User: The target is an AMP-dependent synthetase/ligase domain-containing protein from Asticcacaulis.
Target sequence: MTIVERLNTAIAQAMQSQQVISQFDLTTADYNELRRLAAIGDLTAAGFDTAHVTFRGYPLHHNVVIGTSMAVTSRGAIFLWNALTEKTTPSGGGLRNSRA
Starting antibody, heavy and light variable domains, each numbered sequentially: VH: DVQLQESGPSLVKPSQTLSLTCSVTGDSSGNSLWSWIRKFPGNRLEYMGYVIGGDATLYNPSLKSRISITRDTSKNQYYLDLNSVTTEDTATYYCANNDRGYWGQGTLVTVSA VL: DIVLTQSPATLSVTPGNSVSLSCRASQSIGEDLHWYQQKSHESPRLLIKAVSELVSGIPSRFSGSGSGTDFTLSINSVETEDFGMYFCQQSKRDQVTFGGGTKLEIK

Predicted complex (target, then binder):
């Protein structure tokens, strides 16, 4: 899935679970890909505002410590899974990266 | 605008649990991820883990069996518990939101008999 | 595990001269390489994200380059406030690791 599709999926999941997204935290790879798509003009219709650094009004933050991009919500996080490049996790309102 | 301060014991005996508190003051809105990082004698840094929203955690695999990072939202505090410590856990411990540039001053914890 | 190896361990420089600090990753990390500075008695601060993106407020004499496994932090015309420790950090996987550091000291 593209980074834009993953962002939109997370917004839809937050709406369905009645969670409020406060921001997106993106890995370096996902942040750079979103900026690359914007640079070639594909993202102006997809909701990325490069001037304010937002996606569909949500702030974007390039996070230097996370290994998986996420929507930060009122309950924790919704992870932006990529079925082709990351471990597949069984479905279930998983708001956490791990259980320690 | 955000201040972090570590607190807890400066001396812990081997086999005990090291417990530290990070107190956050100021406007922490938009800050979602809180990390624990330690610096060993000899200037080696180790990322220990983070908590997000008080529930979601990621731990350094080398610490996974011994570490717990938790949150008390009513006190705006984050906690580190490190079980079964040895002298090799002697370090300066920092709480941080390091990708946003907020770090505590660090607290030296010595593990000694 | 991804190991970051920094060299040299210590670098002595006269203020006004330029230096380069090396960080090498044990496997490719793309552009997931970040640089920190830590001065004596201070907490670390982030200088550069993603190889070359200078953090707001960091002087333009700092720059970064590289990709994959070989990365460089450059300081053009070192100033006396630049002396201290420099660390690289990677974030490619669900592990965050730091390099061993380079001490930048006055010659």
């Amino acid at each position: 899935m593209t980074i834009v599709e993953r962002l939109n999926t997370a917004i839809a999941q937050a709406m369905q679970s009645q969670q409020v997204i406060s921001q997106f935290d993106l890995t370096t790879a996902d942040y750079n890909e979103l900026r690359r798509l914007a640079a070639i003009g594909d993202l102006t219709a997809a909701g990325f505002d490069t001037a304010h650094v937002t996606f569909r009004g949500y702030p974007l933050h390039h996070n230097v410590v996370i290994g998986t991009s996420m929507a930060v919500t009122s309950r924790g996080a919704i992870f932006l899974w990529n079925a082709l490049t990351e471990k597949t996790t069984p479905s279930g309102g998983g708001l956490r990266n791990s259980r320690a | 605008d955000v201040q972090l301060q570590e607190s807890g014991p400066s001396l812990v005996k081997p086999s005990q649990t090291l417990s530290l508190t990070c107190s956050v003051t100021g406007d922490s809105s938009g800050n979602s991820l809180w990390s624990w990082i330690r610096k060993f004698p000899g200037n080696r840094l180790e990322y220990m883990g983070y908590v997000i929203g008080g529930d979601a955690t990621l731990y350094n695999p080398s610490l996974k069996s011994r570490i717990s990072i938790t949150r008390d939202t009513s006190k705006n505090q984050y906690y580190l518990d490190l079980n079964s410590v040895t002298t090799e856990d002697t370090a300066t411990y920092y709480c941080a939101n390091n990708d946003r540039g907020y770090w505590g001053q660090g607290t030296l914890v010595t593990v000694s008999a | 595990d991804i190991v970051l190896t920094q060299s040299p361990a210590t670098l002595s420089v006269t203020p006004g001269n330029s230096v380069s600090l090396s960080c090498r990753a044990s496997q490719s990390i793309g552009e997931d390489l970040h640089w920190y500075q830590q001065k004596s008695h201070e907490s670390p601060r982030l200088l550069i994200k993603a190889v070359s993106e200078l953090v707001s407020g960091i002087p333009s004499r700092f720059s970064g380059s590289g990709s994959g496994t070989d990365f460089t932090l450059s300081i053009n015309s070192v100033e006396t406030e630049d002396f201290g420790m420099y660390f690289c950090q990677q974030s490619k996987r669900d592990q965050v690791t730091f390099g061993g550091g380079t001490k930048l000291e006055i010659k």
Everything here comes from modelled structures; neither the contacts nor the binding outcomes have been measured. First candidate: heavy R100N with light K49N + A50S. Does this set weaken or strengthen predicted binding to the target?

Expert: It weakens, by prediction. Heavy Arg100, in CDR-H3, hydrogen-bonds to target Gln23 and packs against target His61; Asn100 makes no steady contact. Light Lys49, a framework residue, bonds to the backbone of target His62 and packs on His62 and Val64, while Asn49 keeps only the His62 packing. Light Ser50, in CDR-L2, does gain a hydrogen bond to target Asn32. The pose also shifts, and heavy Asp99 loses its packing on Asn63 and Val64. Probably the shorter side chains give up more than Ser50 adds, but the three mutations can't be separated. The parent stays as it was.

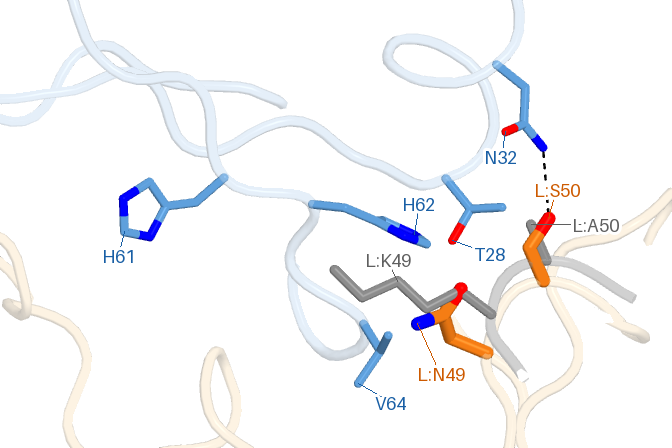
Light K49N and A50S with target residues Thr28, Asn32, His61, His62 and Val64 in blue; old side chains are gray and new ones orange. Throughout, dashed lines are the polar contacts of just the one model drawn; the discussion ignores those that don't recur across predictions.

User: Next is heavy L58V, in CDR-H2. Would swapping the parent for this variant improve our predicted hit?

Expert: No, the prediction is a lateral change. Leu58 packs on target Asn97, and the smaller Val58 has no steady contact. The pose moves a little: light Glu53 picks up a hydrogen bond to target His62, while heavy Ser32 loses its packing on Val72. Contact with Asn97 seems to matter little, perhaps because a greasy side chain gains little from a polar neighbor. The parent keeps Leu58.

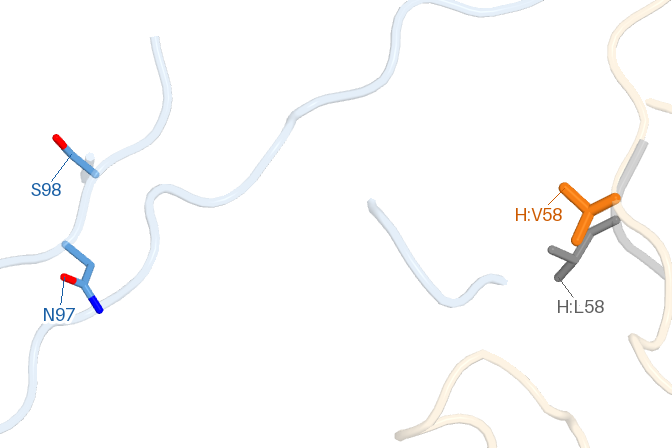
Heavy L58V beside target residues Asn97 and Ser98.

User: Heavy A56T, also in CDR-H2. Which way does predicted binding move?

Expert: Upward: binding is predicted to improve. Ala56 only packs on target Arg96. Thr56 reaches a different spot, where its side chain hydrogen-bonds to the backbone of target Ala77 and packs on Phe79. Threonine has both a hydroxyl and a methyl, which plausibly suits a place offering a polar backbone next to an aromatic ring. This is a single mutation, so the predicted gain belongs to it. Thr56 joins the parent.

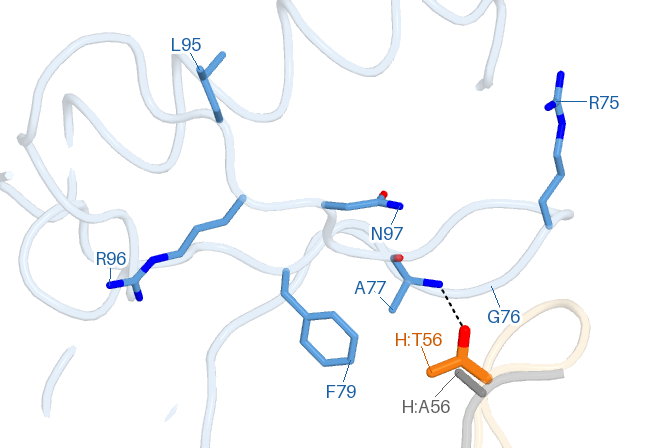
Heavy A56T with target residues Arg75, Gly76, Ala77, Phe79, Leu95, Arg96 and Asn97.

User: On that new parent, heavy D99T with light V55L + D94N. Weaker or stronger?

Expert: Stronger, as predicted. In CDR-H3, Asp99 hydrogen-bonds to target His61 and packs on His61 and Asn63; Thr99 keeps only the His61 packing. Light residue 55 touches nothing steadily as Val or Leu. In CDR-L3, Asp94 already bonds to target Thr68 and the backbone of Gly67, and Asn94 keeps those while adding the backbone of Thr68. An amide can both donate and accept hydrogen bonds, which may help there. The pose shifts too: heavy Asn98 now packs on Val65, but heavy Arg100 loses His61 and light Lys49 loses its bond to the His62 backbone. The gain can't be assigned to one mutation. All three carry forward.

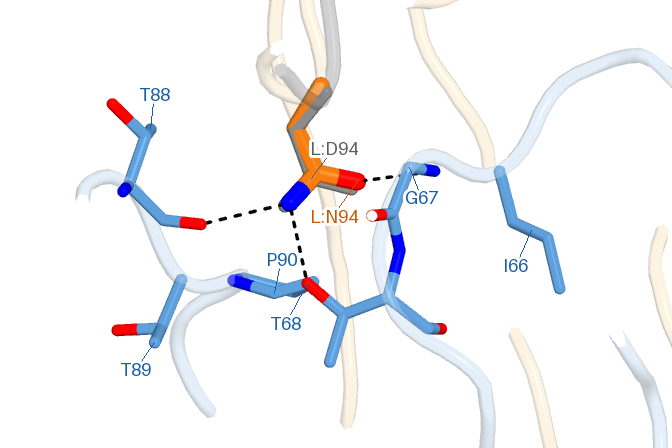
Light D94N with target residues Ile66, Gly67, Thr68, Thr88, Thr89 and Pro90, the old binder laid onto the new pose.

User: Now heavy S32D + I52V. Would swapping the parent for this variant improve the predicted hit?

Expert: Yes, a predicted improvement, though the direct contacts don't obviously explain it. Ser32, in CDR-H1, hydrogen-bonds to target Gln23 and packs on Gln23 and Val72, whereas Asp32 barely reaches Gln23. Val52, in CDR-H2, keeps the packing of Ile52 on Met70 and Val72. What appears is nearby: the backbones of heavy Asn31 and Asn98 bond to target Gln23 and Asn63, and heavy Gly54 pairs backbone to backbone with Ser74. These loops may simply settle better, but which mutation is responsible is unresolved. Both enter the parent.

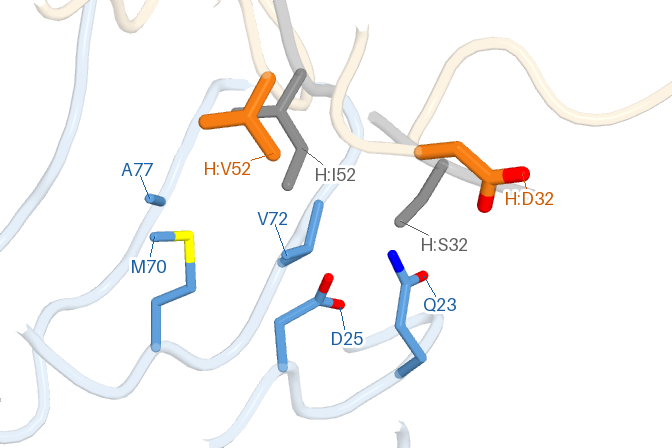
Heavy S32D and I52V with target residues Gln23, Asp25, Met70, Val72 and Ala77.

User: Heavy L33Y with light E53K. What direction?

Expert: Downward, and steeply: binding is predicted to deteriorate a lot. Light Glu53, in CDR-L2, forms a salt bridge with target Arg35. Lys53 puts a positive charge near that arginine instead, though it finds a hydrogen bond to Asn32. Heavy Tyr33 packs on Asp25, Ile66, Met70 and Val72, more than Leu33 manages, yet Val52 loses Met70, and Asn98 and Thr99 lose hydrogen bonds to Asn63 and Asp25. The charge reversal is a likely contributor, but the pair was tried together. The parent is unchanged.

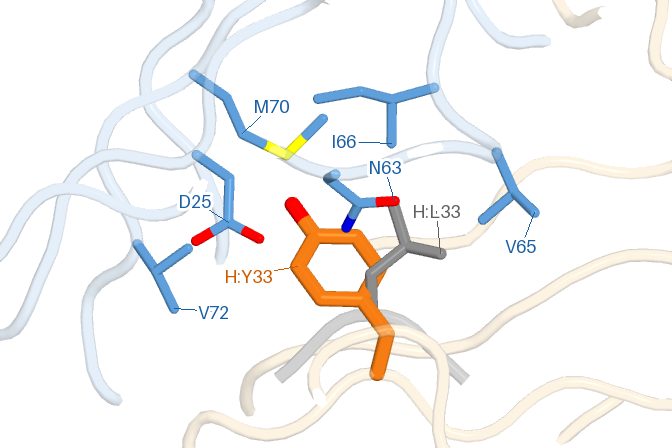
Heavy L33Y with target residues Asp25, Asn63, Val65, Ile66, Met70 and Val72.

User: What about light E53P + N94L: does it weaken or strengthen predicted binding?

Expert: It weakens, again by a large predicted margin. Pro53 has no charge, so the salt bridge to target Arg35 disappears. Leu94 still packs on Gly67 but drops the hydrogen bonds to Thr68 and to the backbones of Gly67 and Thr68. The pose shifts, and light Ser91 loses contact with Val64 and Val65. Losing polar partners at both sites is a reasonable explanation, without saying which counts more. The parent stands.

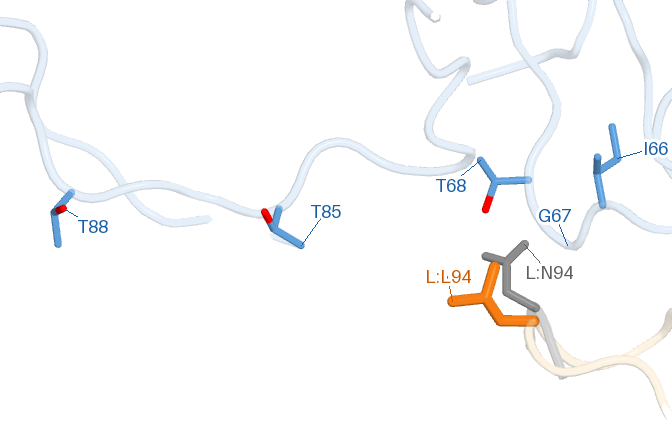
Light N94L with target residues Ile66, Gly67, Thr68, Thr85 and Thr88.

User: Heavy Y50W + D55G with light S91D. Is that a better predicted hit than the parent?

Expert: No, a predicted setback. Trp50, in CDR-H2, looks good by itself: it packs on target Ile66, Met70 and Phe79 and bonds to the backbone of Val65, where Tyr50 makes only light contact. Heavy residue 55 touches the target weakly either way. Light Asp91, in CDR-L3, still hydrogen-bonds to target backbone, now at Val65 and Ile66. But heavy Gly54 loses its pairing with Ser74, and heavy Asn98 its bond to Asn63. Added bulk at 50 may disturb those loops, though the set doesn't isolate it. The parent remains.

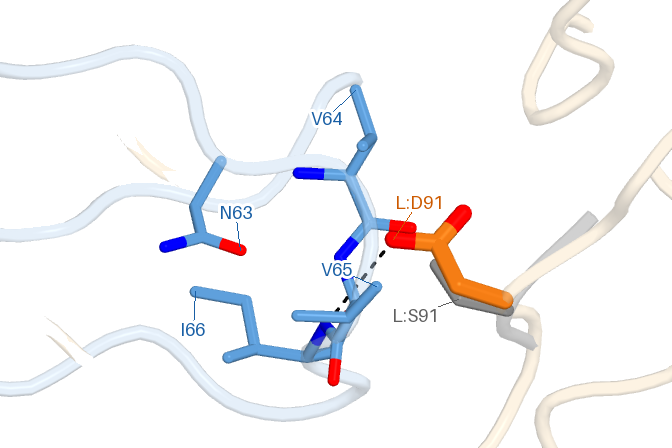
Light S91D with target residues Asn63, Val64, Val65 and Ile66.

User: Heavy D32R + S35A + G54P. Which direction?

Expert: Downward, with a large predicted loss. Arg32 and Ala35, both in CDR-H1, make little or no contact, much like the residues they replace. Pro54 packs on target Arg75 and Leu95 but loses the backbone pairing with Ser74; proline has no backbone NH to offer, which may be part of it. Heavy Asn31 also loses its contacts with Ser22 and Gln23. The blame can't be divided among the three, and the parent is kept.

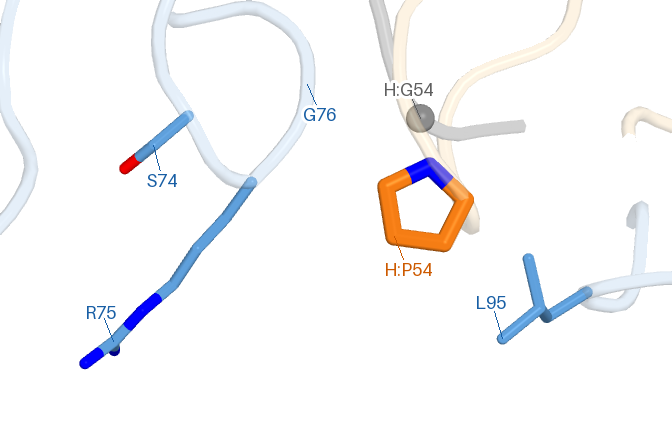
Heavy G54P with target residues Ser74, Arg75, Gly76 and Leu95.

User: Light S91Y alone. Weaker or stronger?

Expert: Much weaker, by prediction. Ser91's side chain hydrogen-bonds to the backbones of target Val64 and Ile66, and the residue packs on Val65. Tyr91 packs on Val65, Ile66 and Gly67 but makes neither bond. Contacts elsewhere go too: heavy Asn31 to Gln23, heavy Asn98 to Asn63, and light Asp32 to Thr28. The likely problem is size, with a large ring in a spot that suits a small polar group. Here the predicted loss does belong to one mutation. Ser91 stays in the parent.

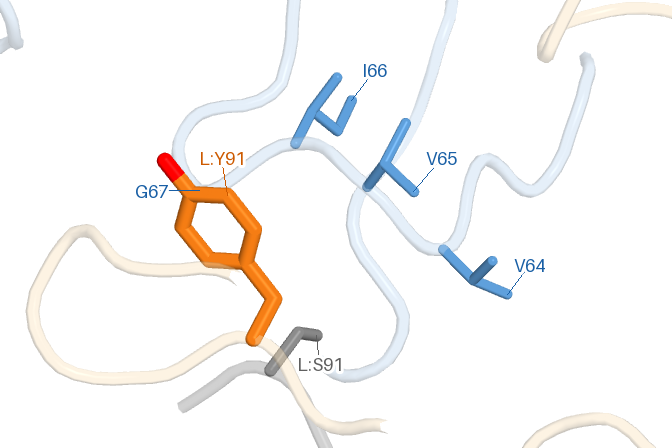
Light S91Y with target residues Val64, Val65, Ile66 and Gly67.

User: Heavy N98G, in CDR-H3. Does it improve the predicted hit?

Expert: No, it's predicted to be a lateral change. Asn98 bonds through its backbone to target Asn63 and packs on Val65; Gly98 only grazes Asn63, Val64 and Val65. Since the outcome holds, the Asn98 side chain doesn't seem essential. The parent keeps Asn98.

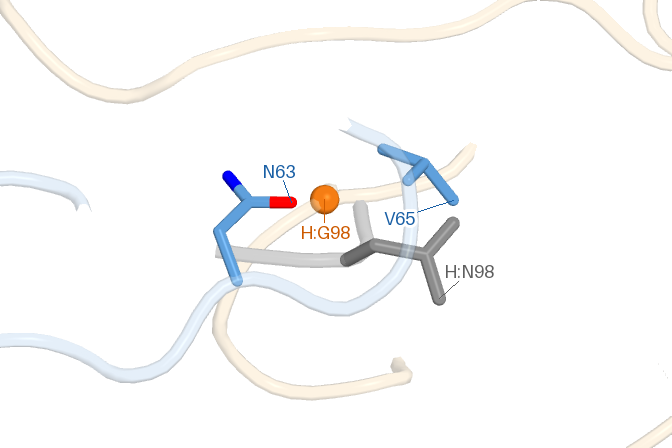
Heavy N98G with target residues Asn63 and Val65.

User: Then heavy L33Y + N98F. What direction?

Expert: Downward: binding is predicted to weaken. Tyr33 packs on target Asn63, Val65 and Ile66, and Phe98 keeps the Val65 packing without the backbone bond to Asn63. Heavy Thr99 gains a bond to Asn63, but heavy Asn31 loses its bonds to Ser22 and Gln23, and Val52 loses Met70. Two large aromatics may crowd the neighboring loops; their separate effects are unknown. No change to the parent.

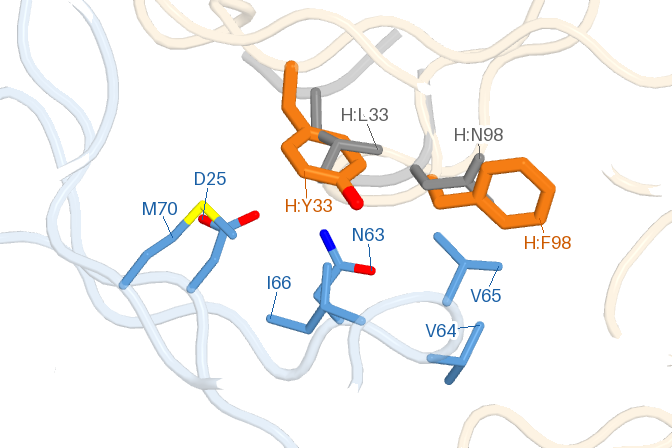
Heavy L33Y and N98F with target residues Asp25, Asn63, Val64, Val65, Ile66 and Met70.

User: Heavy G54I with light E31D + S91Y: weaker or stronger?

Expert: Weaker, by a wide predicted margin. Light Asp31, in CDR-L1, keeps Glu31's hydrogen bond to target Asn32. Ile54 pairs backbone to backbone with Arg75 instead of Ser74. Tyr91 again packs on Val65, Ile66 and Gly67 without Ser91's hydrogen bonds. Since Tyr91 is predicted to be harmful alone, it probably contributes here; what the other two add is unclear. The parent holds.

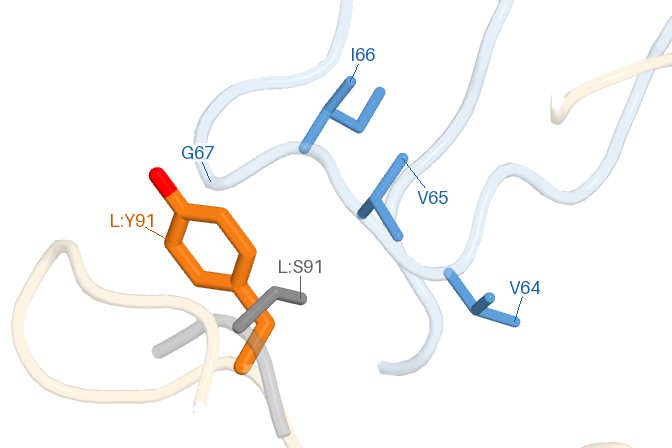
Light S91Y, from the set with heavy G54I and light E31D, with target residues Val64, Val65, Ile66 and Gly67.

User: Heavy N98S with light H34Q + S91Y. Better than the parent?

Expert: No, a severe predicted setback. Ser98 only brushes target Asn63 and Val65. Light Gln34, in CDR-L1, still packs on Val64, as His34 does. Tyr91 packs on Ile66 and Gly67, again without the hydrogen bonds. The pose shifts, costing light Asp32 its packing on Thr28 and light Leu46 its packing on Val64. Tyr91's bulk is once more the likeliest contributor, not a proven sole cause. The parent is unchanged.

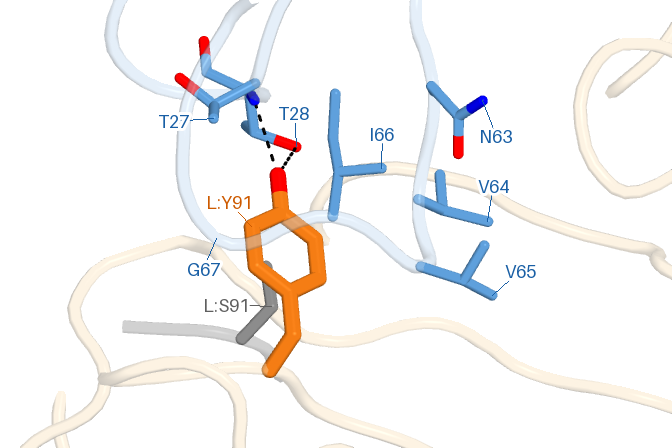
Light S91Y, from the set with heavy N98S and light H34Q, with target residues Thr27, Thr28, Asn63, Val64, Val65, Ile66 and Gly67.

User: Heavy S35P with light H34Q. Which way?

Expert: Downward, by a large predicted step. Gln34 even gains a hydrogen bond to target Thr28 while keeping Val64. Pro35 barely meets Val65, just like Ser35. Yet the pose shifts and heavy Asn31 loses Ser22 and Gln23. Proline's rigidity could disturb CDR-H1, but the contacts don't settle it. The parent stays.

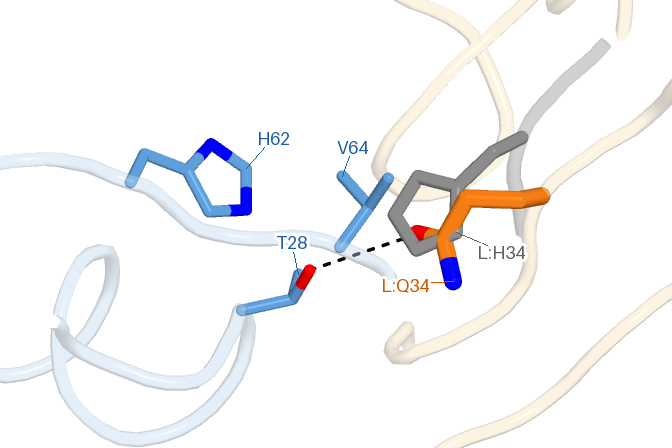
Light H34Q with target residues Thr28, His62 and Val64.

User: Light A50G + S91T. Does it weaken or strengthen predicted binding?

Expert: Neither; it's predicted to hold steady. Gly50, like Ala50, touches the target only lightly. Thr91 keeps a side-chain hydrogen bond to the backbone of target Val64 and packs on Val65 and Ile66, though it loses the bond to Ile66. Threonine is still small and carries a hydroxyl, which probably explains the tolerance. The parent keeps Ala50 and Ser91.

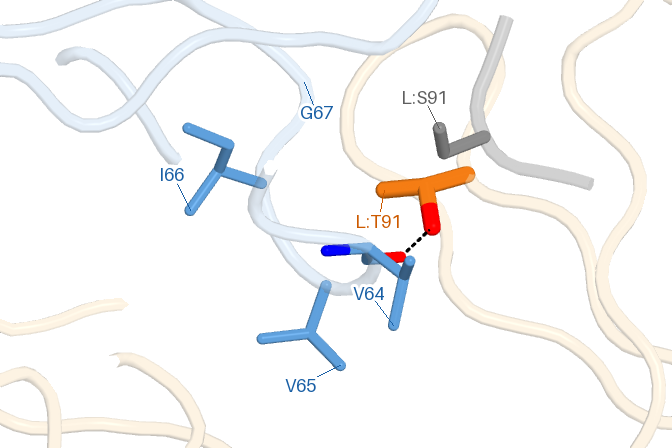
Light S91T with target residues Val64, Val65, Ile66 and Gly67.

User: So which design is best overall?

Expert: The parent carrying heavy S32D + I52V + A56T + D99T and light V55L + D94N. It is predicted to bind far better than the starting antibody.
Best design: VH: DVQLQESGPSLVKPSQTLSLTCSVTGDSSGNDLWSWIRKFPGNRLEYMGYVVGGDTTLYNPSLKSRISITRDTSKNQYYLDLNSVTTEDTATYYCANNTRGYWGQGTLVTVSA VL: DIVLTQSPATLSVTPGNSVSLSCRASQSIGEDLHWYQQKSHESPRLLIKAVSELLSGIPSRFSGSGSGTDFTLSINSVETEDFGMYFCQQSKRNQVTFGGGTKLEIK

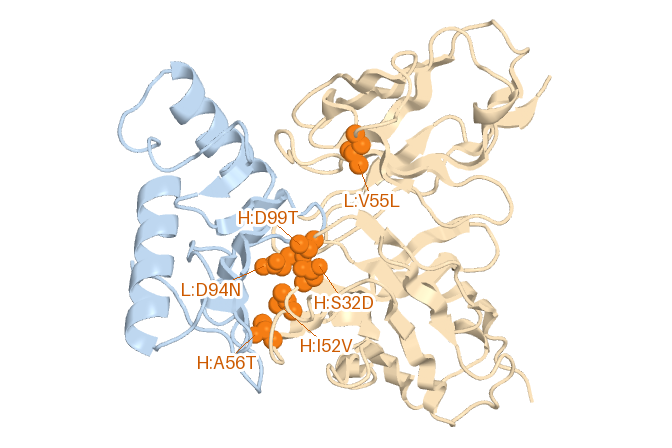
The whole final complex, target pale blue and binder pale orange, with side chains that differ from the start as orange spheres.

User: What does this target want from a binder?

Expert: The predictions favor small, polar side chains facing the target's exposed backbone around Val64 to Thr68. Light position 91 is the clearest case: Ser works, Thr appears tolerated, and Tyr is costly even alone. Light Asn94 suits Gly67 and Thr68, though its benefit was never isolated. On the heavy chain, Thr56 is the best-supported gain, joining a hydrogen bond at Ala77 to packing on Phe79.

They also favor an acidic residue at light 53, opposite target Arg35. Lys and Pro both accompany large predicted losses, each alongside another mutation. Medium-sized greasy side chains suit heavy 52, against Met70 and Val72, and light His34 and Leu46 pack on Val64.

Heavy Gly54 is worth keeping for its backbone pairing with Ser74; Pro and Ile there appear only in losing sets. Heavy Asn31 deserves protection too, since its contacts with Ser22 and Gln23 vanish in several weaker candidates. Heavy 58 and 98 look more forgiving, as Val and Gly respectively leave the prediction level.

What to avoid is bulk at light 91 and, more tentatively, Tyr at heavy 33, a positive charge near Arg35, and proline in CDR-H1 or CDR-H2. Extra packing isn't enough: several candidates gain it and are still predicted to bind worse when hydrogen bonds elsewhere are lost.